# Minibinder design review: a Saprospiraceae single-stranded DNA-binding protein

The surface covered on the target, a single-stranded DNA-binding protein from a Saprospiraceae bacterium, took in several β-strands, one side of a helix and a few loop residues. It mixed nonpolar side chains with polar and charged ones.

Target sequence: MVSFKNKVQLIGYIGQEVQLRKLNNGTSVATISLATNNSYKKANGEVVKTTDWHTLIAWGRTAELFHELTGKGKQVAICGQLRYNTYNDKNGKPQRTTQIFVQEFLVLSPADKHSSK

The starting design was a 92-residue minibinder: SADARRVRRVLRRIARILRRYPDMSDAELRRRGERLIAAADLSPAGRRFVRLALRFAREILSDGEVPVLYDDGGEHLEVRVDDDAAAAHDHH

Modelled complex:
Amino acid sequence: MVSFKNKVQLIGYIGQEVQLRKLNNGTSVATISLATNNSYKKANGEVVKTTDWHTLIAWGRTAELFHELTGKGKQVAICGQLRYNTYNDKNGKPQRTTQIFVQEFLVLSPADKHSSK
Amino acid sequence: SADARRVRRVLRRIARILRRYPDMSDAELRRRGERLIAAADLSPAGRRFVRLALRFAREILSDGEVPVLYDDGGEHLEVRVDDDAAAAHDHH
């Protein structure tokens, strides 16, 4: 089940086409770009709008469903966990990336009503 | 489908609880949600759906503005809180 030692919940919009690939063992992997939009008012009344971008990774059946059911502009709610990858660049300097491993998701945008008959 | 109707019923009850008790703790909401799930005779997919919606309940179950979608292939359900039109389609 979900561990609250490392728990992320986001609601946002898919920003780019979901990238789906298969690993050597046949497992599907999806890479998803998710935008979360925020706004706040400054003391002078000015509204500032910001967008944060998140890299989501999904595996197996979750990856397949994400690719099949979502796409650019779709709104989703996700549960997952933070993961950090470290690698050395061409200069030997350590670099760090942040990803969210998706455990579960909901599609919040309606499906085409034709499919619901 | 019968499972989609049961899911919708549970989500509507959770939404009513939140409207009546907006200050309810997340722990109490989860406890009430789990009791409703247990009583509702849902498929494993239906239970998974309701539990996931409970995690976002304050954001997605207020006042029936949440379009919640799934296909009918057994992995997810098409459900809208406060949408009467979906129930009519199941009988014809």

Every structure and every verdict on binding here came from modelling, not measurement. The starting design had no reliable placement on the target. Each new design was compared with the parent sequence, meaning the best one up to that point. Edits always refer to binder residues.

## 1. L69→F

The predicted effect of L69→F was negative. Neither leucine nor phenylalanine at this position in the binder's first strand gave a reliable complex, so no contacts explained the difference.

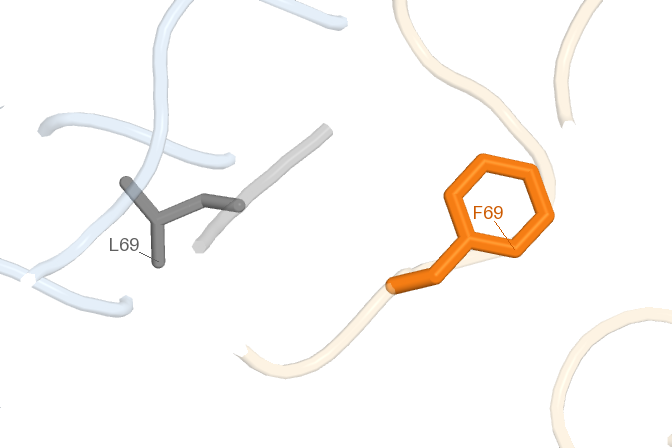
L69→F, with the old binder laid onto the new pose, the old side chain gray and the new one orange; target residues, otherwise blue, are too distant to appear. Only one of the repeated predictions is pictured each time, with dashes for its possible hydrogen bonds; the text follows the consensus of the predictions, so the two can differ.

## 2. D71→V

D71→V was predicted to improve binding greatly, and this design became the parent sequence. The binder now had a defined placement, with V71 in its first strand resting against target L65 and F105 and forming a backbone hydrogen bond with F105. Valine favors strands and is easier to bury than charged aspartate, which probably let the binder pair with the target's strand.

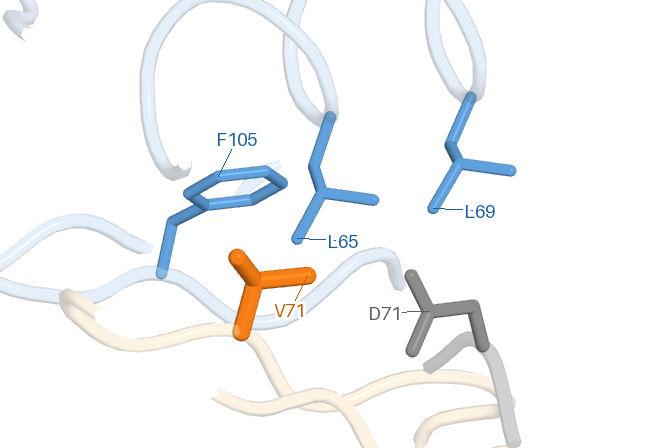
D71→V beside target L65, L69 and F105, with the old binder laid onto the new pose.

## 3. L52→W

L52→W was computed to be strongly unfavorable. L52, in the binder's third helix, had sat against target E104, F105 and L106, whereas the tryptophan design could not be placed reliably. The rigid indole was probably too bulky for that space.

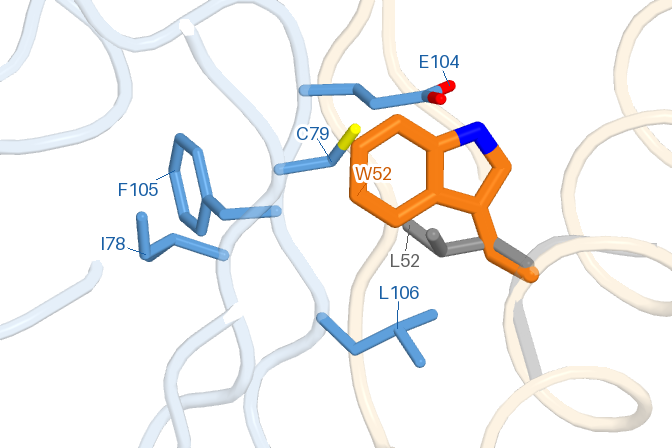
L52→W laid onto the earlier pose, near target I78, C79, E104, F105 and L106.

## 4. I60→L + L69→I

Together, I60→L + L69→I were predicted to destabilize the complex severely. Binder I60, in the third helix, had touched target L108, while binder L69 had met target L69 and V107 and shared a backbone hydrogen bond with V107. Both edits changed only side-chain branching, yet no dependable arrangement remained. Neither could be blamed alone.

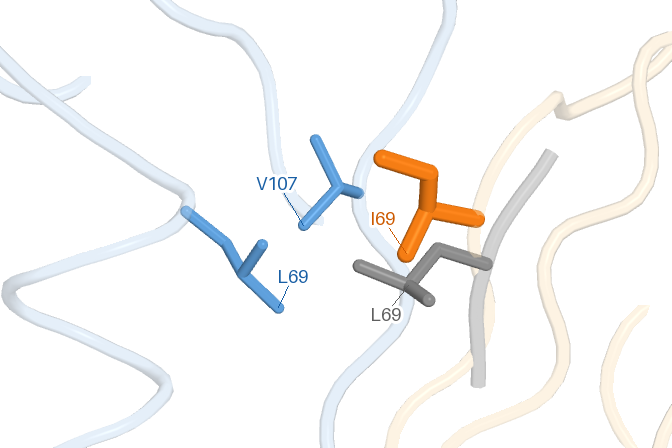
The binder's L69→I edit beside target L69 and V107.

## 5. P67→Y + L69→W

P67→Y + L69→W was predicted to be very harmful. In the loop before the binder's first strand, residue 67 traded target L106 and L108 for P110. W69 kept the leucine's contacts and added target A111, but binder V68 lost its backbone bond and packing with target V107, and binder L52 left target F105. The pair seemed to loosen the strand pairing.

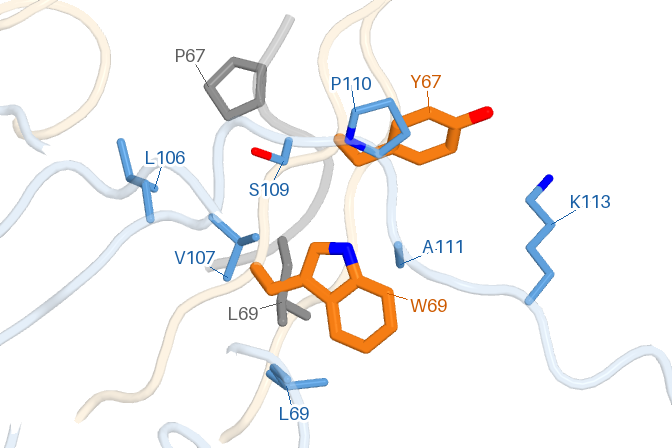
P67→Y + L69→W among target L69, L106, V107, P110 and A111.

## 6. F56→I + E65→R

The predicted effect of F56→I + E65→R was strongly negative, and the binder's position became uncertain. F56, in the third helix, had covered target Q9, I11 and A77, while binder loop residue E65 had no consistent partner. Loss of the aromatic ring was a plausible cause, although the edits were not separated.

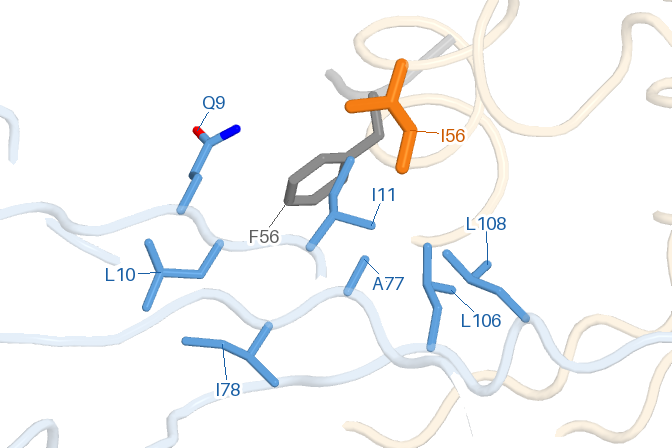
F56→I near target Q9, L10, I11 and A77.

## 7. Y70→H

Y70→H was predicted to impair binding sharply. From the binder's first strand, tyrosine had hydrogen-bonded to target E104 and lain against E104 and L106. Histidine met target L69 instead, perhaps being too short to do the same job. Binder R55 and F56 picked up target C79, but binder P67, V68 and L69 all lost packing.

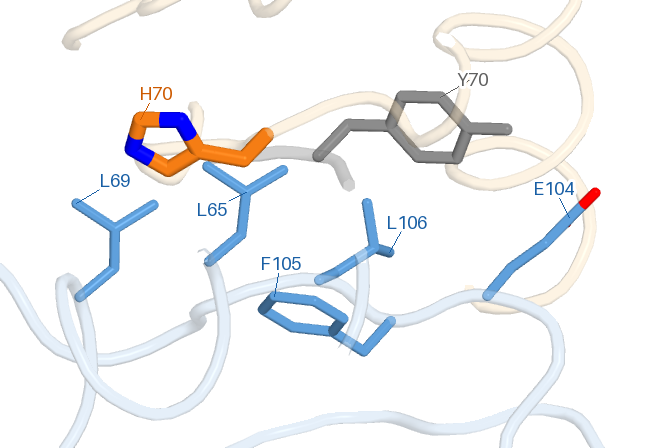
Y70→H with target L65, L69, E104, F105 and L106.

## 8. L52→H + G73→Q

L52→H + G73→Q was computed to be highly unfavorable. Binder L52 had contacted target E104 through L106, and binder loop residue G73 had grazed target T62 and Q103. Afterwards no credible complex emerged. A polar ring in a largely nonpolar site, the loss of glycine's flexibility, or both could have been responsible.

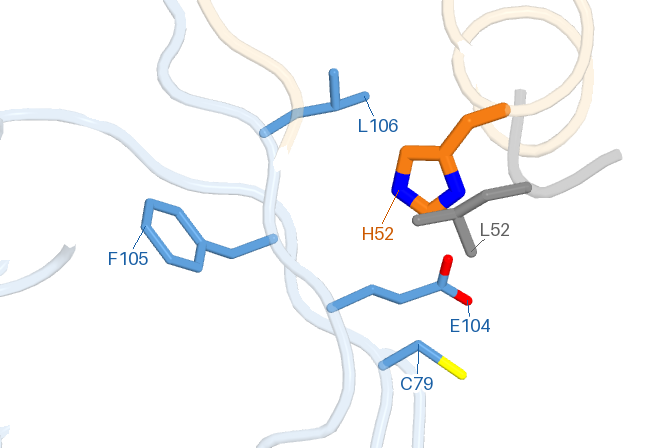
L52→H beside target C79, E104, F105 and L106.

## 9. V71→H

V71→H was predicted to destabilize the complex. Histidine only brushed target T62, Q103 and E104, giving up valine's contacts with target L65 and F105, backbone bond included. Binder Y70 also lost its hydrogen bond to target E104. Like the original aspartate, histidine seemed a poor match for this nonpolar patch.

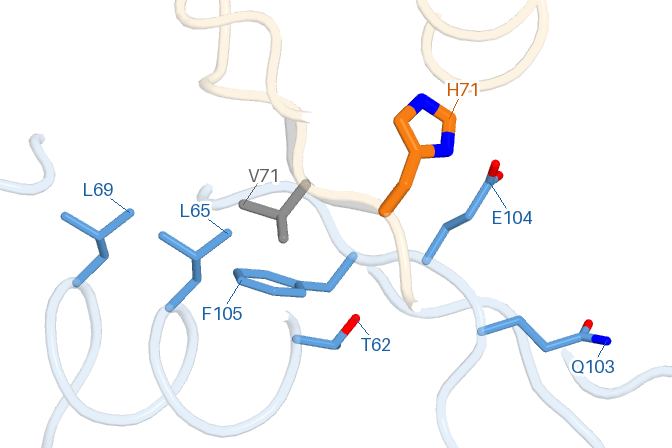
V71→H among target T62, L65, Q103, E104 and F105.

## 10. P67→Y

On its own, P67→Y had a large negative predicted effect. Tyrosine made a backbone hydrogen bond with target S109 but gave up proline's packing against target L106 and L108. The compact proline ring probably suited those leucines and helped shape the loop. This edit could have accounted for design 5 without the tryptophan.

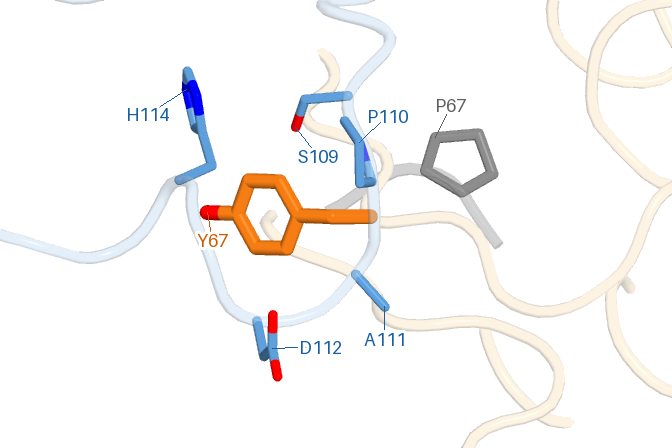
P67→Y near target S109, P110 and A111, with the old binder laid onto the new pose.

## 11. A53→M + D72→E

A53→M + D72→E was predicted to be very harmful and left the binder without a settled position. A53, in the third helix, had just reached target L106. D72, in the first strand, had a backbone-mediated hydrogen bond to target T62 and lay against the like-charged target E104. Methionine may have crowded the interface, and glutamate kept the negative charge, but their effects could not be separated.

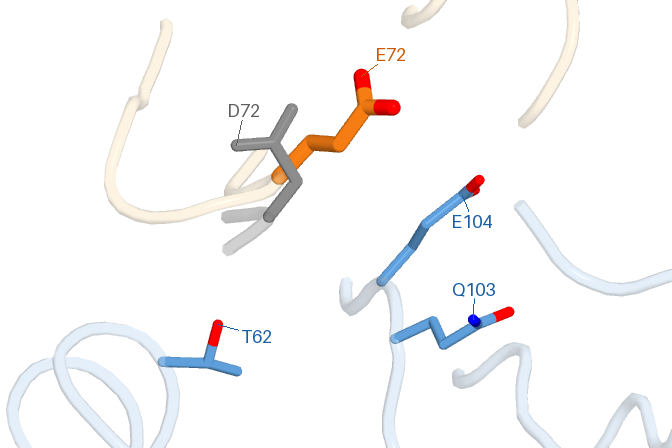
D72→E beside target T62, Q103 and E104.

## 12. F49→W

F49→W was predicted to impair binding severely. Phenylalanine in the binder's third helix had leaned on target L106, and with tryptophan no reliable placement was found. The larger ring may not have fitted.

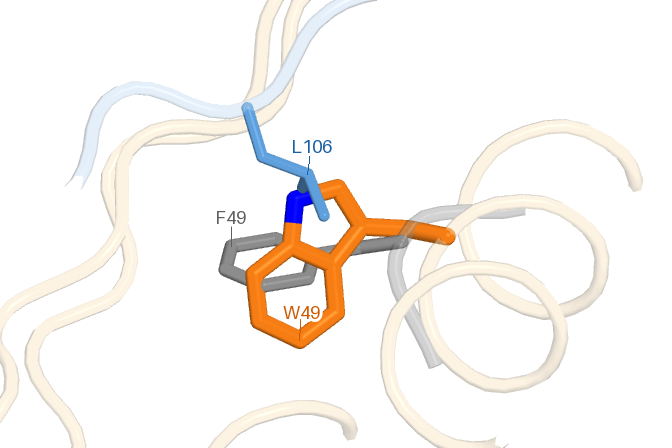
F49→W next to target L106.

## 13. L69→S

L69→S was computed to be favorable and joined V71 in the parent sequence. Serine kept the backbone bond and packing with target V107 but no longer touched target L69, which binder H76 now reached. Binder F56 gained target L10, and the backbone of binder G74 hydrogen-bonded to target T62. A smaller side chain may have let neighboring parts of the binder settle closer.

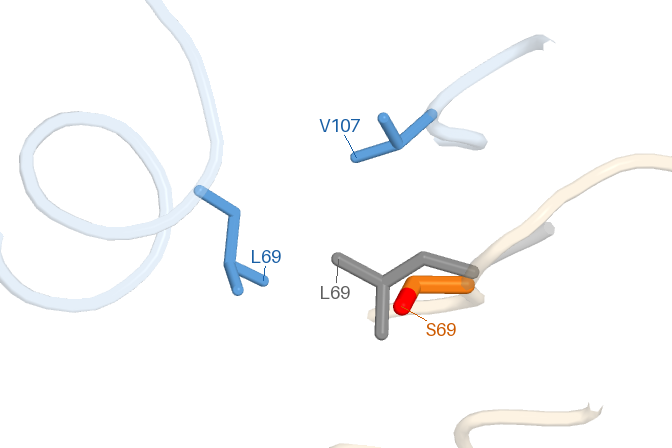
The binder's L69→S edit beside target L69 and V107.

## 14. L52→K + P67→V

For L52→K + P67→V, the predicted effect was strongly negative. Binder L52 had touched target E104 and L106, and binder P67 had touched target L106 and L108; the new design had no dependable placement. Burying lysine may have been costly even near a glutamate, though losing proline could also have explained the result.

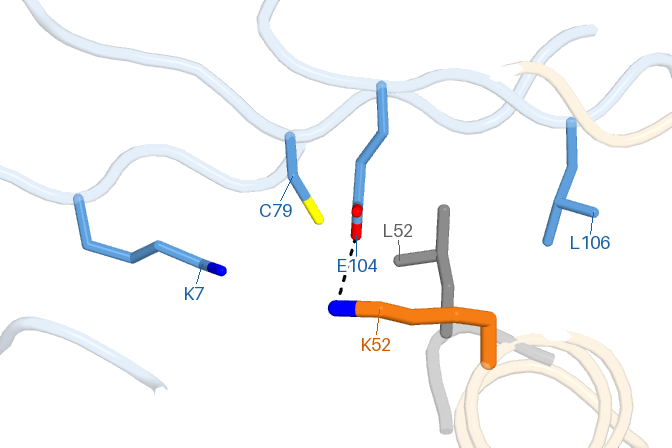
L52→K near target K7, C79, E104 and L106.

## 15. L52→M + E65→D

L52→M + E65→D was predicted to stabilize the complex, and both edits were carried forward. Methionine retained target E104 and L106 and added A77, I78 and F105, suggesting that a flexible nonpolar chain reached further across the sheet. Binder D65 rested against target S109, which E65 had only skimmed. Either edit, or both, could have supplied the gain.

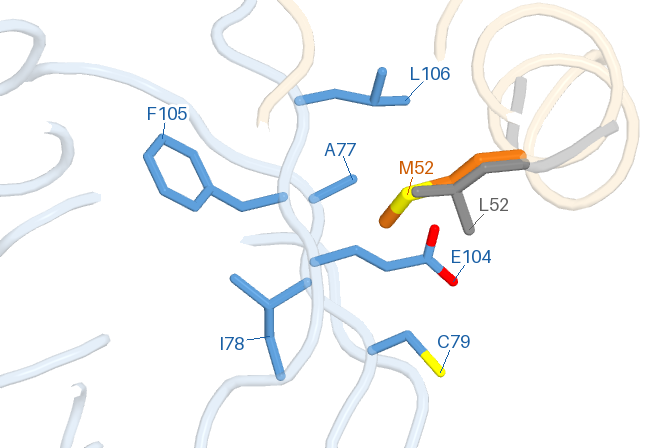
L52→M among target A77, I78, C79, E104, F105 and L106.

## 16. S69→V + H76→V

S69→V + H76→V was computed to be strongly unfavorable. Binder V69 preserved serine's contacts with target V107. In the binder's second strand, residue 76 kept target L65 but lost target L69, and binder V71 lost target T62. Thinner coverage of the target's helix was a likely reason, though neither edit was tried alone.

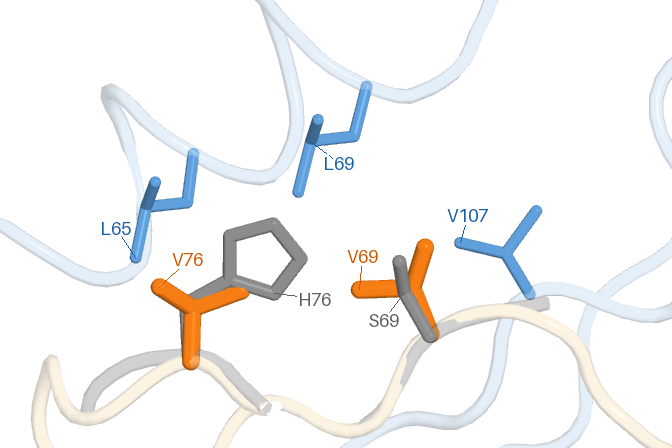
S69→V + H76→V with target L65, L69 and V107.

## The final design and what this target wants

The best design overall was design 15, carrying L52→M + E65→D + L69→S + D71→V. It had a confidently modelled interface and was predicted to bind far better than the start.

Final sequence: SADARRVRRVLRRIARILRRYPDMSDAELRRRGERLIAAADLSPAGRRFVRMALRFAREILSDGDVPVSYVDGGEHLEVRVDDDAAAAHDHH

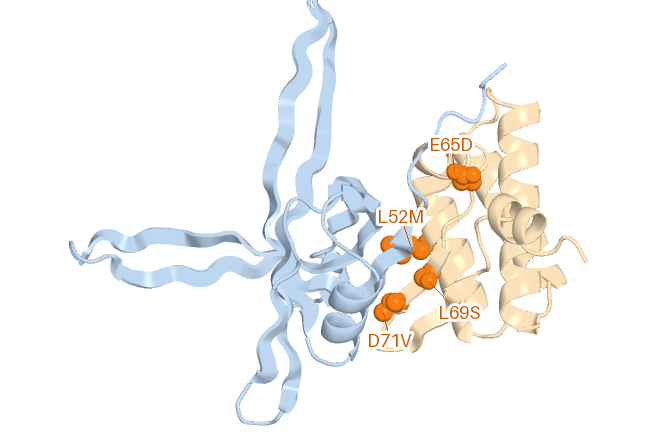
The whole final complex, with the target pale blue, the binder pale orange and side chains that differ from the start as orange spheres.

The predictions favored a binder strand paired with the target's, through backbone bonds from binder V68 and S69 to target V107 and from binder V71 to target F105. On that binder strand, they preferred nonpolar valine at 71, a small side chain at 69, and tyrosine at 70 to reach target E104 and L106. Binder H76 covered L65 and L69 on the target's helix.

They also favored close nonpolar packing from the binder's third helix and the loop after it. This meant phenylalanine at 49 against target L106, methionine or leucine at 52, and proline at 67 against target L106 and L108. Binder F56, over target Q9 through I11, and binder I60, on target L108, looked worth keeping, although each was changed only alongside another edit.

The predictions argued against tryptophan at binder positions 49 and 52, tyrosine at 67, histidine at 70, and aspartate or histidine at 71. Polar or charged residues at 52 and bulky ones at 69 also looked unpromising, though that evidence came mostly from paired edits.